Side-chain substitutions in a nanobody against Cas2

A helical lysine stood out on the target surface, offering a long aliphatic stem to lie against and a positive tip to pair with. The target was the CRISPR-associated protein Cas2, and the binder was a nanobody (VHH). All complex structures were predictions, and every effect on binding was computed from them rather than measured.

Target sequence: MANNLFVTYDLIKTKNYPAVYEAIKSLGVAVKVTESNWYVNSHYNSEQAAQIVHKVMDSDDKLIVVDATNNYAYWYNISPETSKYMQSVWYK

Starting nanobody: EVQLVESGGGLVQAGGSLGLSCSASGLISRILGMGWYRQAPGKQREFVARIFRDGTTIYADTVKGRFTISRDNAKNTVYLQMNSLKPEDTAVYYCSSLSKRTGPYWGQGTLVTVSS

This is the structural model for those sequences.
């Protein structure tokens, strides 16, 4: 029913992202796991969750959302090399 | 820098409806989304609904299908139409705004009581 999401972002050190934190919390029951990683028990899938969080991020911020329940991921602003590698092996 | 003023709270019977509104003023050009949270006695504040600048809406699972968020951009006002109200919807409802680079802003809260 609900998905186990991990939301990981890379924010510039001097930026304050309270909007990002509130967007993550709006996805469901959320806890901060590390400085840049949250667990969320959510009714959204990885694509929906990533799209929601991305609306409040800057264009240079990086985001990946992993749906550990369904083995999906969705990401923004990951280098073309890394993105291509992940895409090539994720669904093998 | 953003001021939010809620209105519309009150006492309502279970199964009834109530509309809340929230007017925004100040530096509204930086708002990325506006929404509602609620806090029941002895519980943590929880997300209810949000409408983003592009018109996209999201809802907490507990209110989906019963509550509708909308906005009037000319008045910088968001609305929460609450239908099929239940006693567990009793809470102080807070308007919130999400702004890039500054903290979220909150209204003073408006009490909604749903009697059985």

Residues are numbered sequentially along each chain, not by an antibody scheme. In the starting model, CDR2 residues Phe52, Asp54 and Thr56 surrounded that lysine, target Lys55. CDR3 lay across target Pro18, Ala19 and Glu22 and reached target Asp58, while framework Tyr37 and Phe47 met target Glu22 and Ser26, respectively. All substitutions were in the nanobody, and each mutant was compared with its parent, the best design up to that point.

Mutant 1. S99I and P104Y altered CDR3, where Ser99 grazed target Ala19 and Pro104 rested on target Pro18 and Glu22. The pair was predicted to be deleterious. The mutant could not be placed reliably on the target, so its contacts were unknown; one or both larger side chains may have crowded the helix.

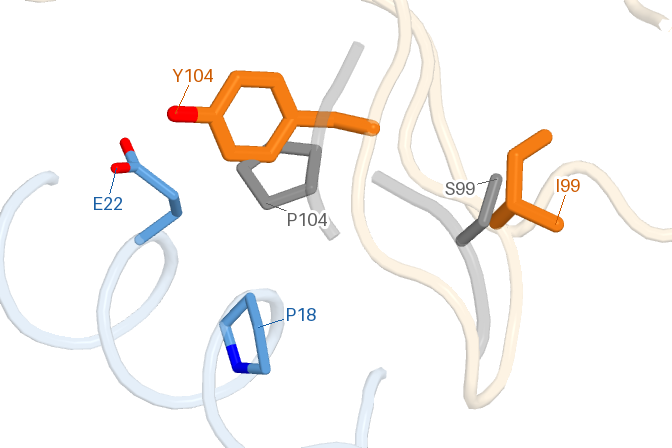
P104Y and S99I near target Pro18 and Glu22, with old side chains in gray, new ones in orange and target residues in blue. In every panel, a dashed line is a polar contact in that particular model; some don't hold up in repeat predictions, and the text doesn't count them.

Mutant 2. F52W, T57L and T102D were combined. Phe52 lay against target Ile52 and Lys55, Thr57 had no lasting contact, and Thr102 brushed target Pro18. Predicted affinity was higher, and this mutant became the parent. Trp52 covered target Lys55 and Val56, Leu57 just reached target Tyr44, and the backbones of Asp102 and Ser99 hydrogen-bonded to target Asn16. Better seating of CDR3 may have outweighed the loss of the Arg50 hydrogen bond to target Ser26 and the Lys100 salt bridge to target Asp58, but no substitution could be credited alone.

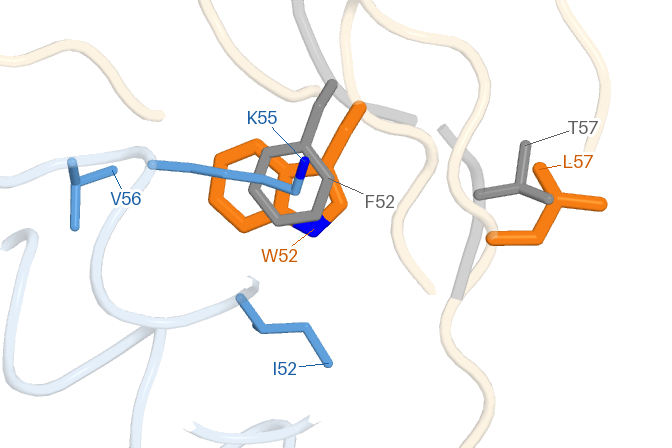
F52W and T57L, shown with target Ile52, Lys55 and Val56.

Mutant 3. K100I, D102M and G103S reworked CDR3. Lys100 leaned on target Val56 and Met57, Asp102 made its backbone bond to target Asn16, and Gly103 skimmed target Asn16 and Pro18. The calculation strongly disfavored the mutant and gave it no dependable binding mode. Removing both charges and a flexible glycine may have changed the loop's shape.

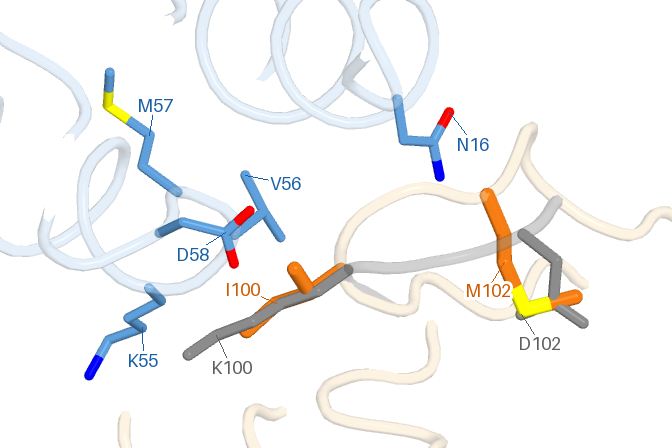
K100I and D102M laid onto the parent's pose, with target Asn16, Lys55, Val56, Met57 and Asp58.

Mutant 4. S99R and G103R replaced the serine whose backbone bonded to target Asn16 and the glycine near target Pro18. A much weaker binder was expected. Arg99 lost that bond and only grazed target Ala19, while Arg103 made little contact with target Pro18. The long side chains probably displaced a loop that needed to lie close.

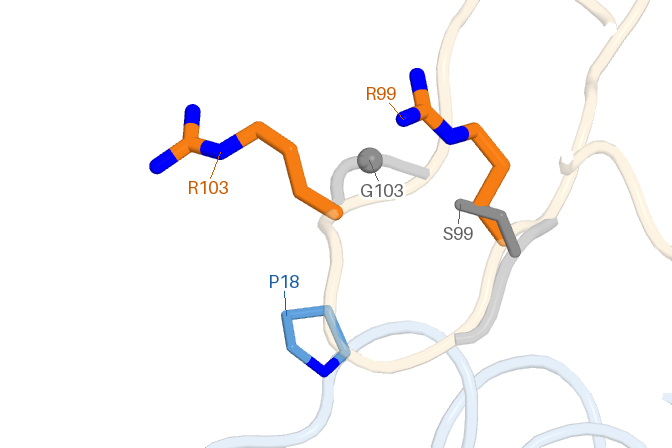
S99R and G103R beside target Pro18.

Mutant 5. I58V in CDR2 accompanied D102F and G103T. Ile58 nestled among target Ser26, Tyr44 and Ile52, while Asp102 and Gly103 bordered target Asn16. Predicted affinity was far lower, and no trustworthy complex emerged. Added bulk in CDR3 was a plausible cause, although its effect was not separated from that of the valine.

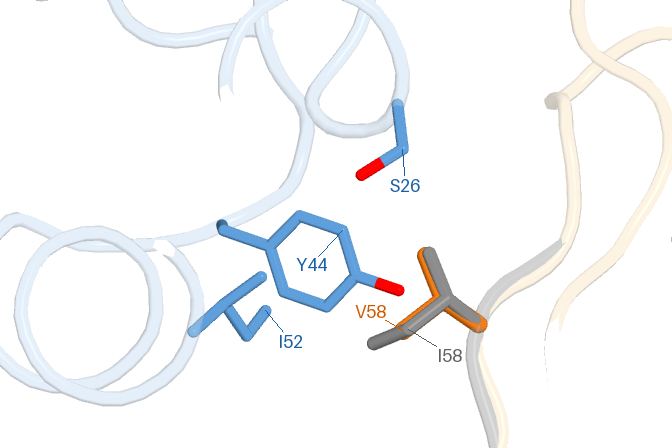
I58V superimposed on the parent's pose, among target Ser26, Tyr44 and Ile52.

Mutant 6. R50S, G103P and P104R changed CDR2 and CDR3. Arg50 lightly touched target Glu22, Ala23 and Ser26, Gly103 lay near target Asn16, and Pro104 sat against target Pro18 and Ala19. The set was predicted to be highly deleterious. Its placement was uncertain, but proline restricts the backbone and lacks an amide hydrogen, so it may have been a poor substitute for glycine here.

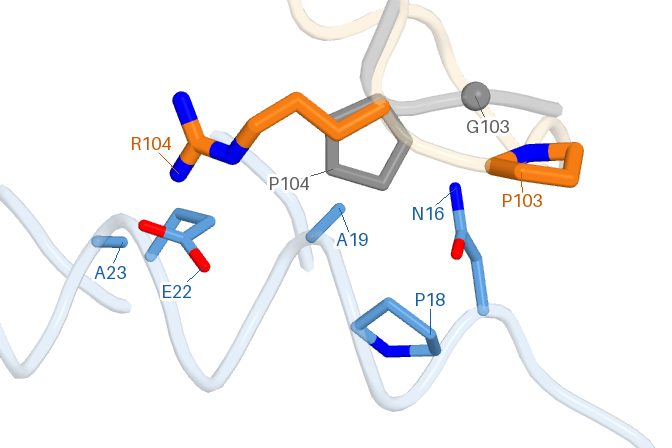
P104R and G103P overlaid on the parent's pose, with target Asn16, Pro18, Ala19, Glu22 and Ala23.

Mutant 7. L32M changed a CDR1 leucine at the fringe of target Lys55 and Val56, and T56I changed the threonine lying along target Lys55. The calculation found the pair essentially neutral, and the parent was kept. Met32 remained peripheral, and Ile56 lay against the lysine much as threonine had, suggesting that either branched side chain could cover its stem.

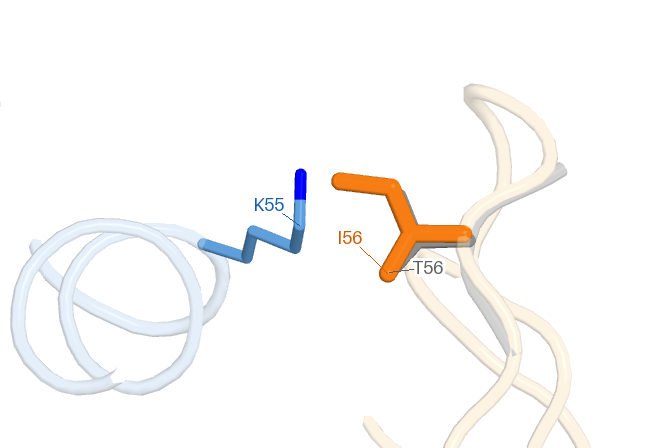
T56I alongside target Lys55.

Mutant 8. D54Y, L57E and R101N were made together. Asp54 formed a salt bridge with target Lys55, Leu57 brushed target Tyr44, and Arg101 paired with target Asp58. This mutant was expected to bind far more weakly. It had no well-defined position on the target, perhaps because the charges needed for both salt bridges were gone.

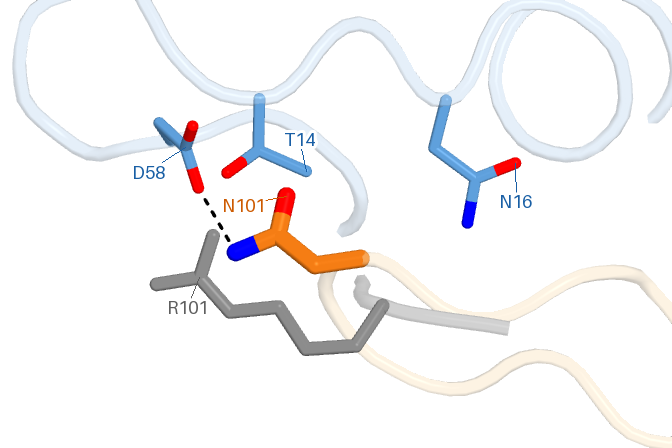
R101N with target Thr14, Asn16 and Asp58.

Mutant 9. T56I was joined by S99V and R101Y, at residues that contacted target Lys55, Asn16 and Asp58, respectively. The combination was heavily disfavored by the calculation. Val99 kept the backbone bond, Ile56 only grazed the lysine, and Tyr101 lay against target Thr14 and Asp58 without a salt bridge. Since T56I had been tolerated in mutant 7, the CDR3 substitutions were the likelier cause.

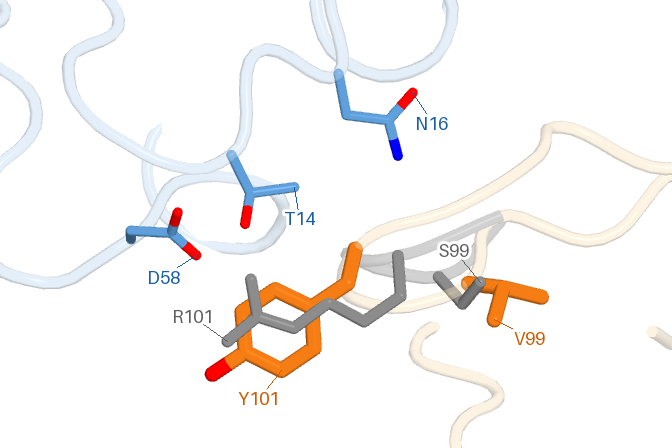
R101Y and S99V near target Thr14, Asn16 and Asp58.

Mutant 10. I58E, Y59R and S99W replaced the isoleucine among target Ser26, Tyr44 and Ile52, a tyrosine skirting target His43 and Tyr44, and the serine bonded to target Asn16. Predicted affinity fell. Glu58 hydrogen-bonded to target Ser26 but no longer lay against target Tyr44, Arg59 stayed marginal, and Trp99 lost the backbone bond. A new polar contact apparently could not make up for these losses and for putting a charge in a largely nonpolar patch.

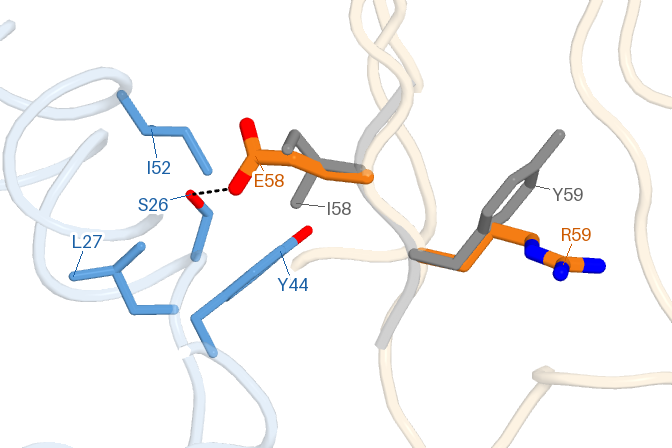
I58E and Y59R with target Ser26, Leu27, Tyr44 and Ile52.

Mutant 11. D54S, T56F and L98G were combined. Asp54 and Thr56 flanked target Lys55, and CDR3 Leu98 spanned target Ala19, Glu22 and Val56. The predicted effect was severely deleterious, with no reliable model of the complex. The likely costs included the salt bridge and the leucine's nonpolar link between the target's helices.

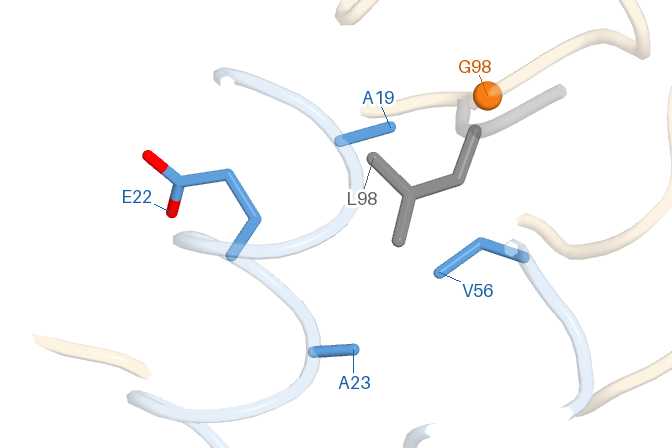
L98G placed on the parent's pose, with target Ala19, Glu22, Ala23 and Val56.

Mutant 12. L32V, R50P and L98P changed all three CDRs. Leu32 lightly touched target Lys55 and Val56, Arg50 skimmed target Ser26 and its neighbors, and Leu98 lay against target Ala19, Glu22 and Val56. Predicted affinity dropped sharply, and the binding mode was unresolved. The prolines may have distorted the strands supporting the loops, besides removing the Leu98 side chain.

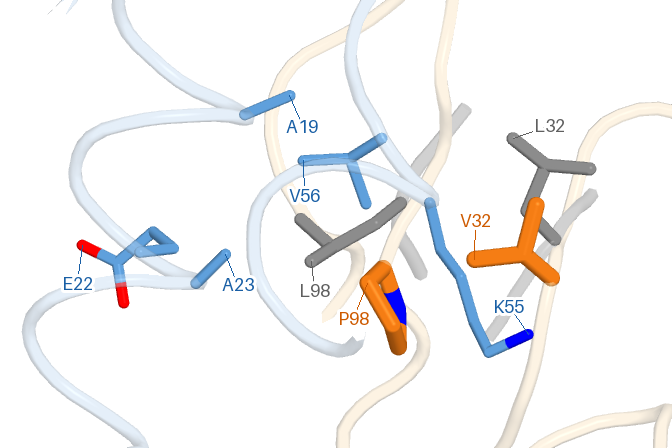
L98P and L32V with target Ala19, Glu22, Ala23, Lys55 and Val56.

Mutant 13. D54E and T56A altered the aspartate paired with target Lys55 and the threonine lying against it. The result was expected to be a weaker binder. Glu54 preserved the salt bridge, but Ala56 made no consistent contact. Charge pairing alone seemed insufficient, either because the lysine's stem lost cover or because the longer acid fitted less well.

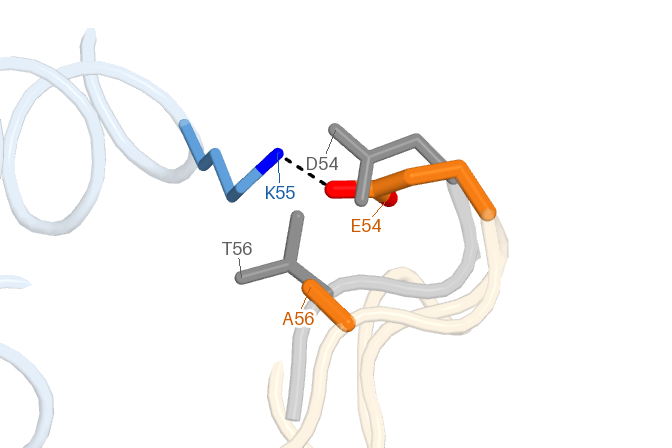
D54E and T56A around target Lys55.

Mutant 14. W52F restored the original ring where tryptophan had covered target Lys55 and Val56, and I58V shortened the residue among target Ser26, Tyr44 and Ile52. The calculation favored this mutant, which became the parent. Phe52 regained target Ile52, Val58 kept the same partners, and the Tyr59 backbone hydrogen-bonded to target Tyr44, although framework Asp61 lost a hydrogen bond to target His43. The smaller side chains may have let CDR2 settle closer. In hindsight, valine was unlikely to have been the main problem in mutant 5.

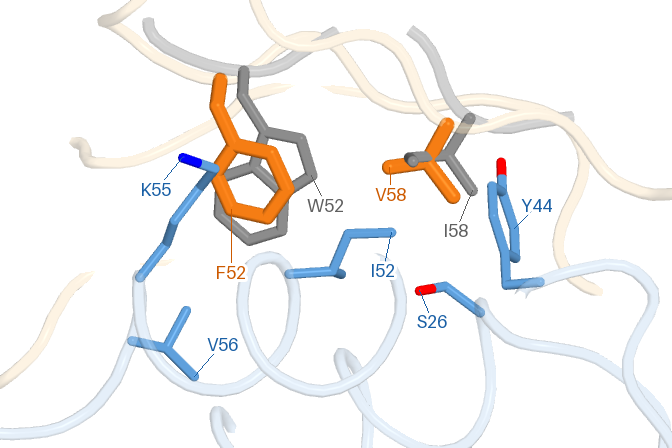
I58V and W52F with target Ser26, Tyr44, Ile52, Lys55 and Val56.

Mutant 15. Y59F, R101K and P104V were introduced together. Tyr59 bonded through its backbone to target Tyr44, Arg101 paired with target Asp58 but also approached the like-charged target Lys15, and Pro104 rested on target Pro18. The set was predicted to be beneficial and was carried forward. The Phe59 backbone bonded to target His43 and Tyr44, Lys101 lay against target Thr14, and Val104 contacted target Pro18 and Glu22. Gly103 took over from Asp102 in bonding to target Asn16. Closer fit and less repulsion may both have helped, and the salt bridge to target Asp58 appeared dispensable.

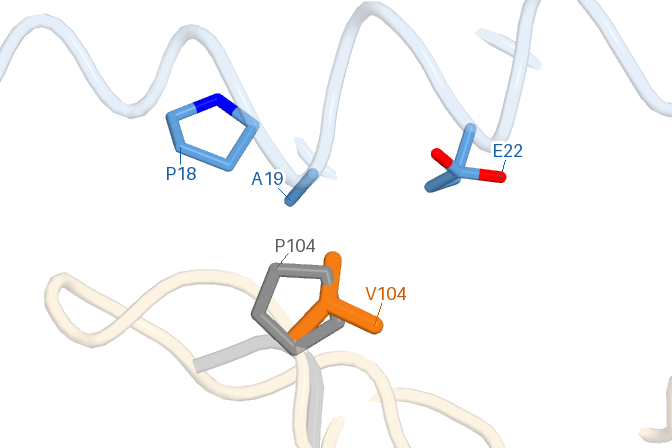
P104V beside target Pro18, Ala19 and Glu22.

Mutant 16. L57N and V104T changed the leucine that grazed target Tyr44 and the valine against target Pro18 and Glu22. Predicted affinity was much lower. Asn57 remained marginal, whereas Thr104 lost target Pro18 and only brushed target Glu22. The hydrogen bonds from Ser99 to target Asn16 and from Thr56 to target Lys55 also disappeared. Threonine resembles valine in shape, so its polarity was a plausible cause, though L57N may have contributed.

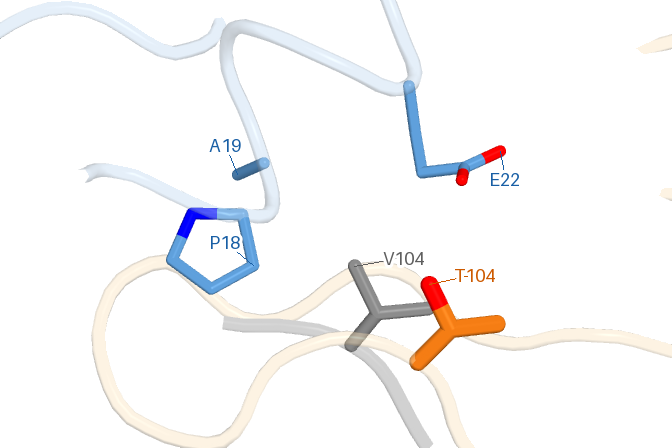
V104T with target Pro18, Ala19 and Glu22.

Mutant 17. F59V and S99R replaced residues that bonded through their backbones, Phe59 to target His43 and Tyr44, and Ser99 to target Asn16. The calculation disfavored the pair. Val59 kept only the bond to target Tyr44, and Arg99 again lost target Asn16 and merely skimmed target Ala19. Side chains seemed to matter even for backbone contacts, presumably by positioning the main chain.

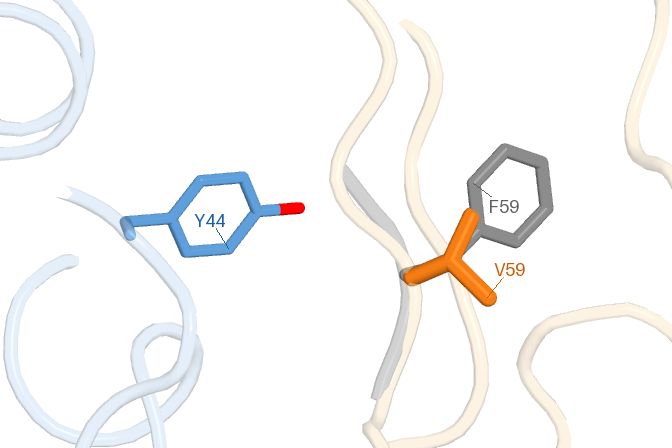
F59V next to target Tyr44.

Mutant 15 was the best design overall and was predicted to bind far more strongly than the starting nanobody, through a confidently modelled interface. It differed from the start by T57L, I58V, Y59F, R101K, T102D and P104V.

Final nanobody: EVQLVESGGGLVQAGGSLGLSCSASGLISRILGMGWYRQAPGKQREFVARIFRDGTLVFADTVKGRFTISRDNAKNTVYLQMNSLKPEDTAVYYCSSLSKKDGVYWGQGTLVTVSS

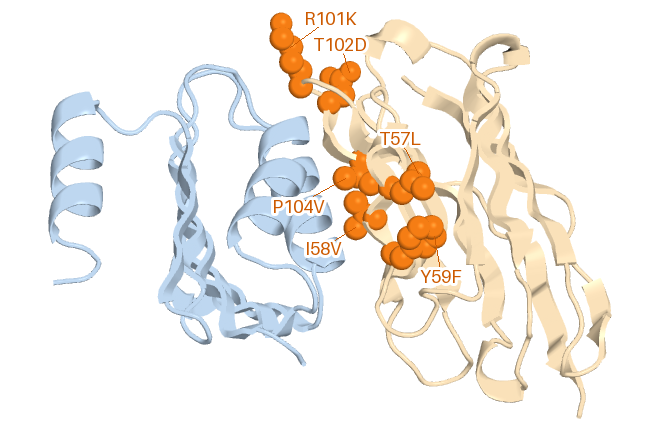
The final complex, with the target in pale blue, the nanobody in pale orange and side chains that differ from the start as orange spheres.

The predictions favored a binder that enclosed target Lys55 with an aromatic ring at position 52, aspartate at 54 and a branched side chain such as threonine at 56. They also favored compact nonpolar residues against the helices: Val58 among target Ser26, Tyr44 and Ile52, Leu98 across target Glu22 and Val56, and Val104 on target Pro18 and Glu22. Framework Tyr37 and Phe47 met target Glu22 and Ser26, but were never varied.

At the target's loops, the favored design relied on backbone hydrogen bonds, from Phe59 to target His43 and Tyr44 and from the small Ser99 and Gly103 to target Asn16. The calculations argued against enlarging binder positions 99 or 103, removing the acid at 54, shrinking 56 to alanine, replacing Leu98 with glycine or proline, and placing a charge at 58 or a polar residue at 104. Because every mutant carried several substitutions, these preferences remained inferences from combinations.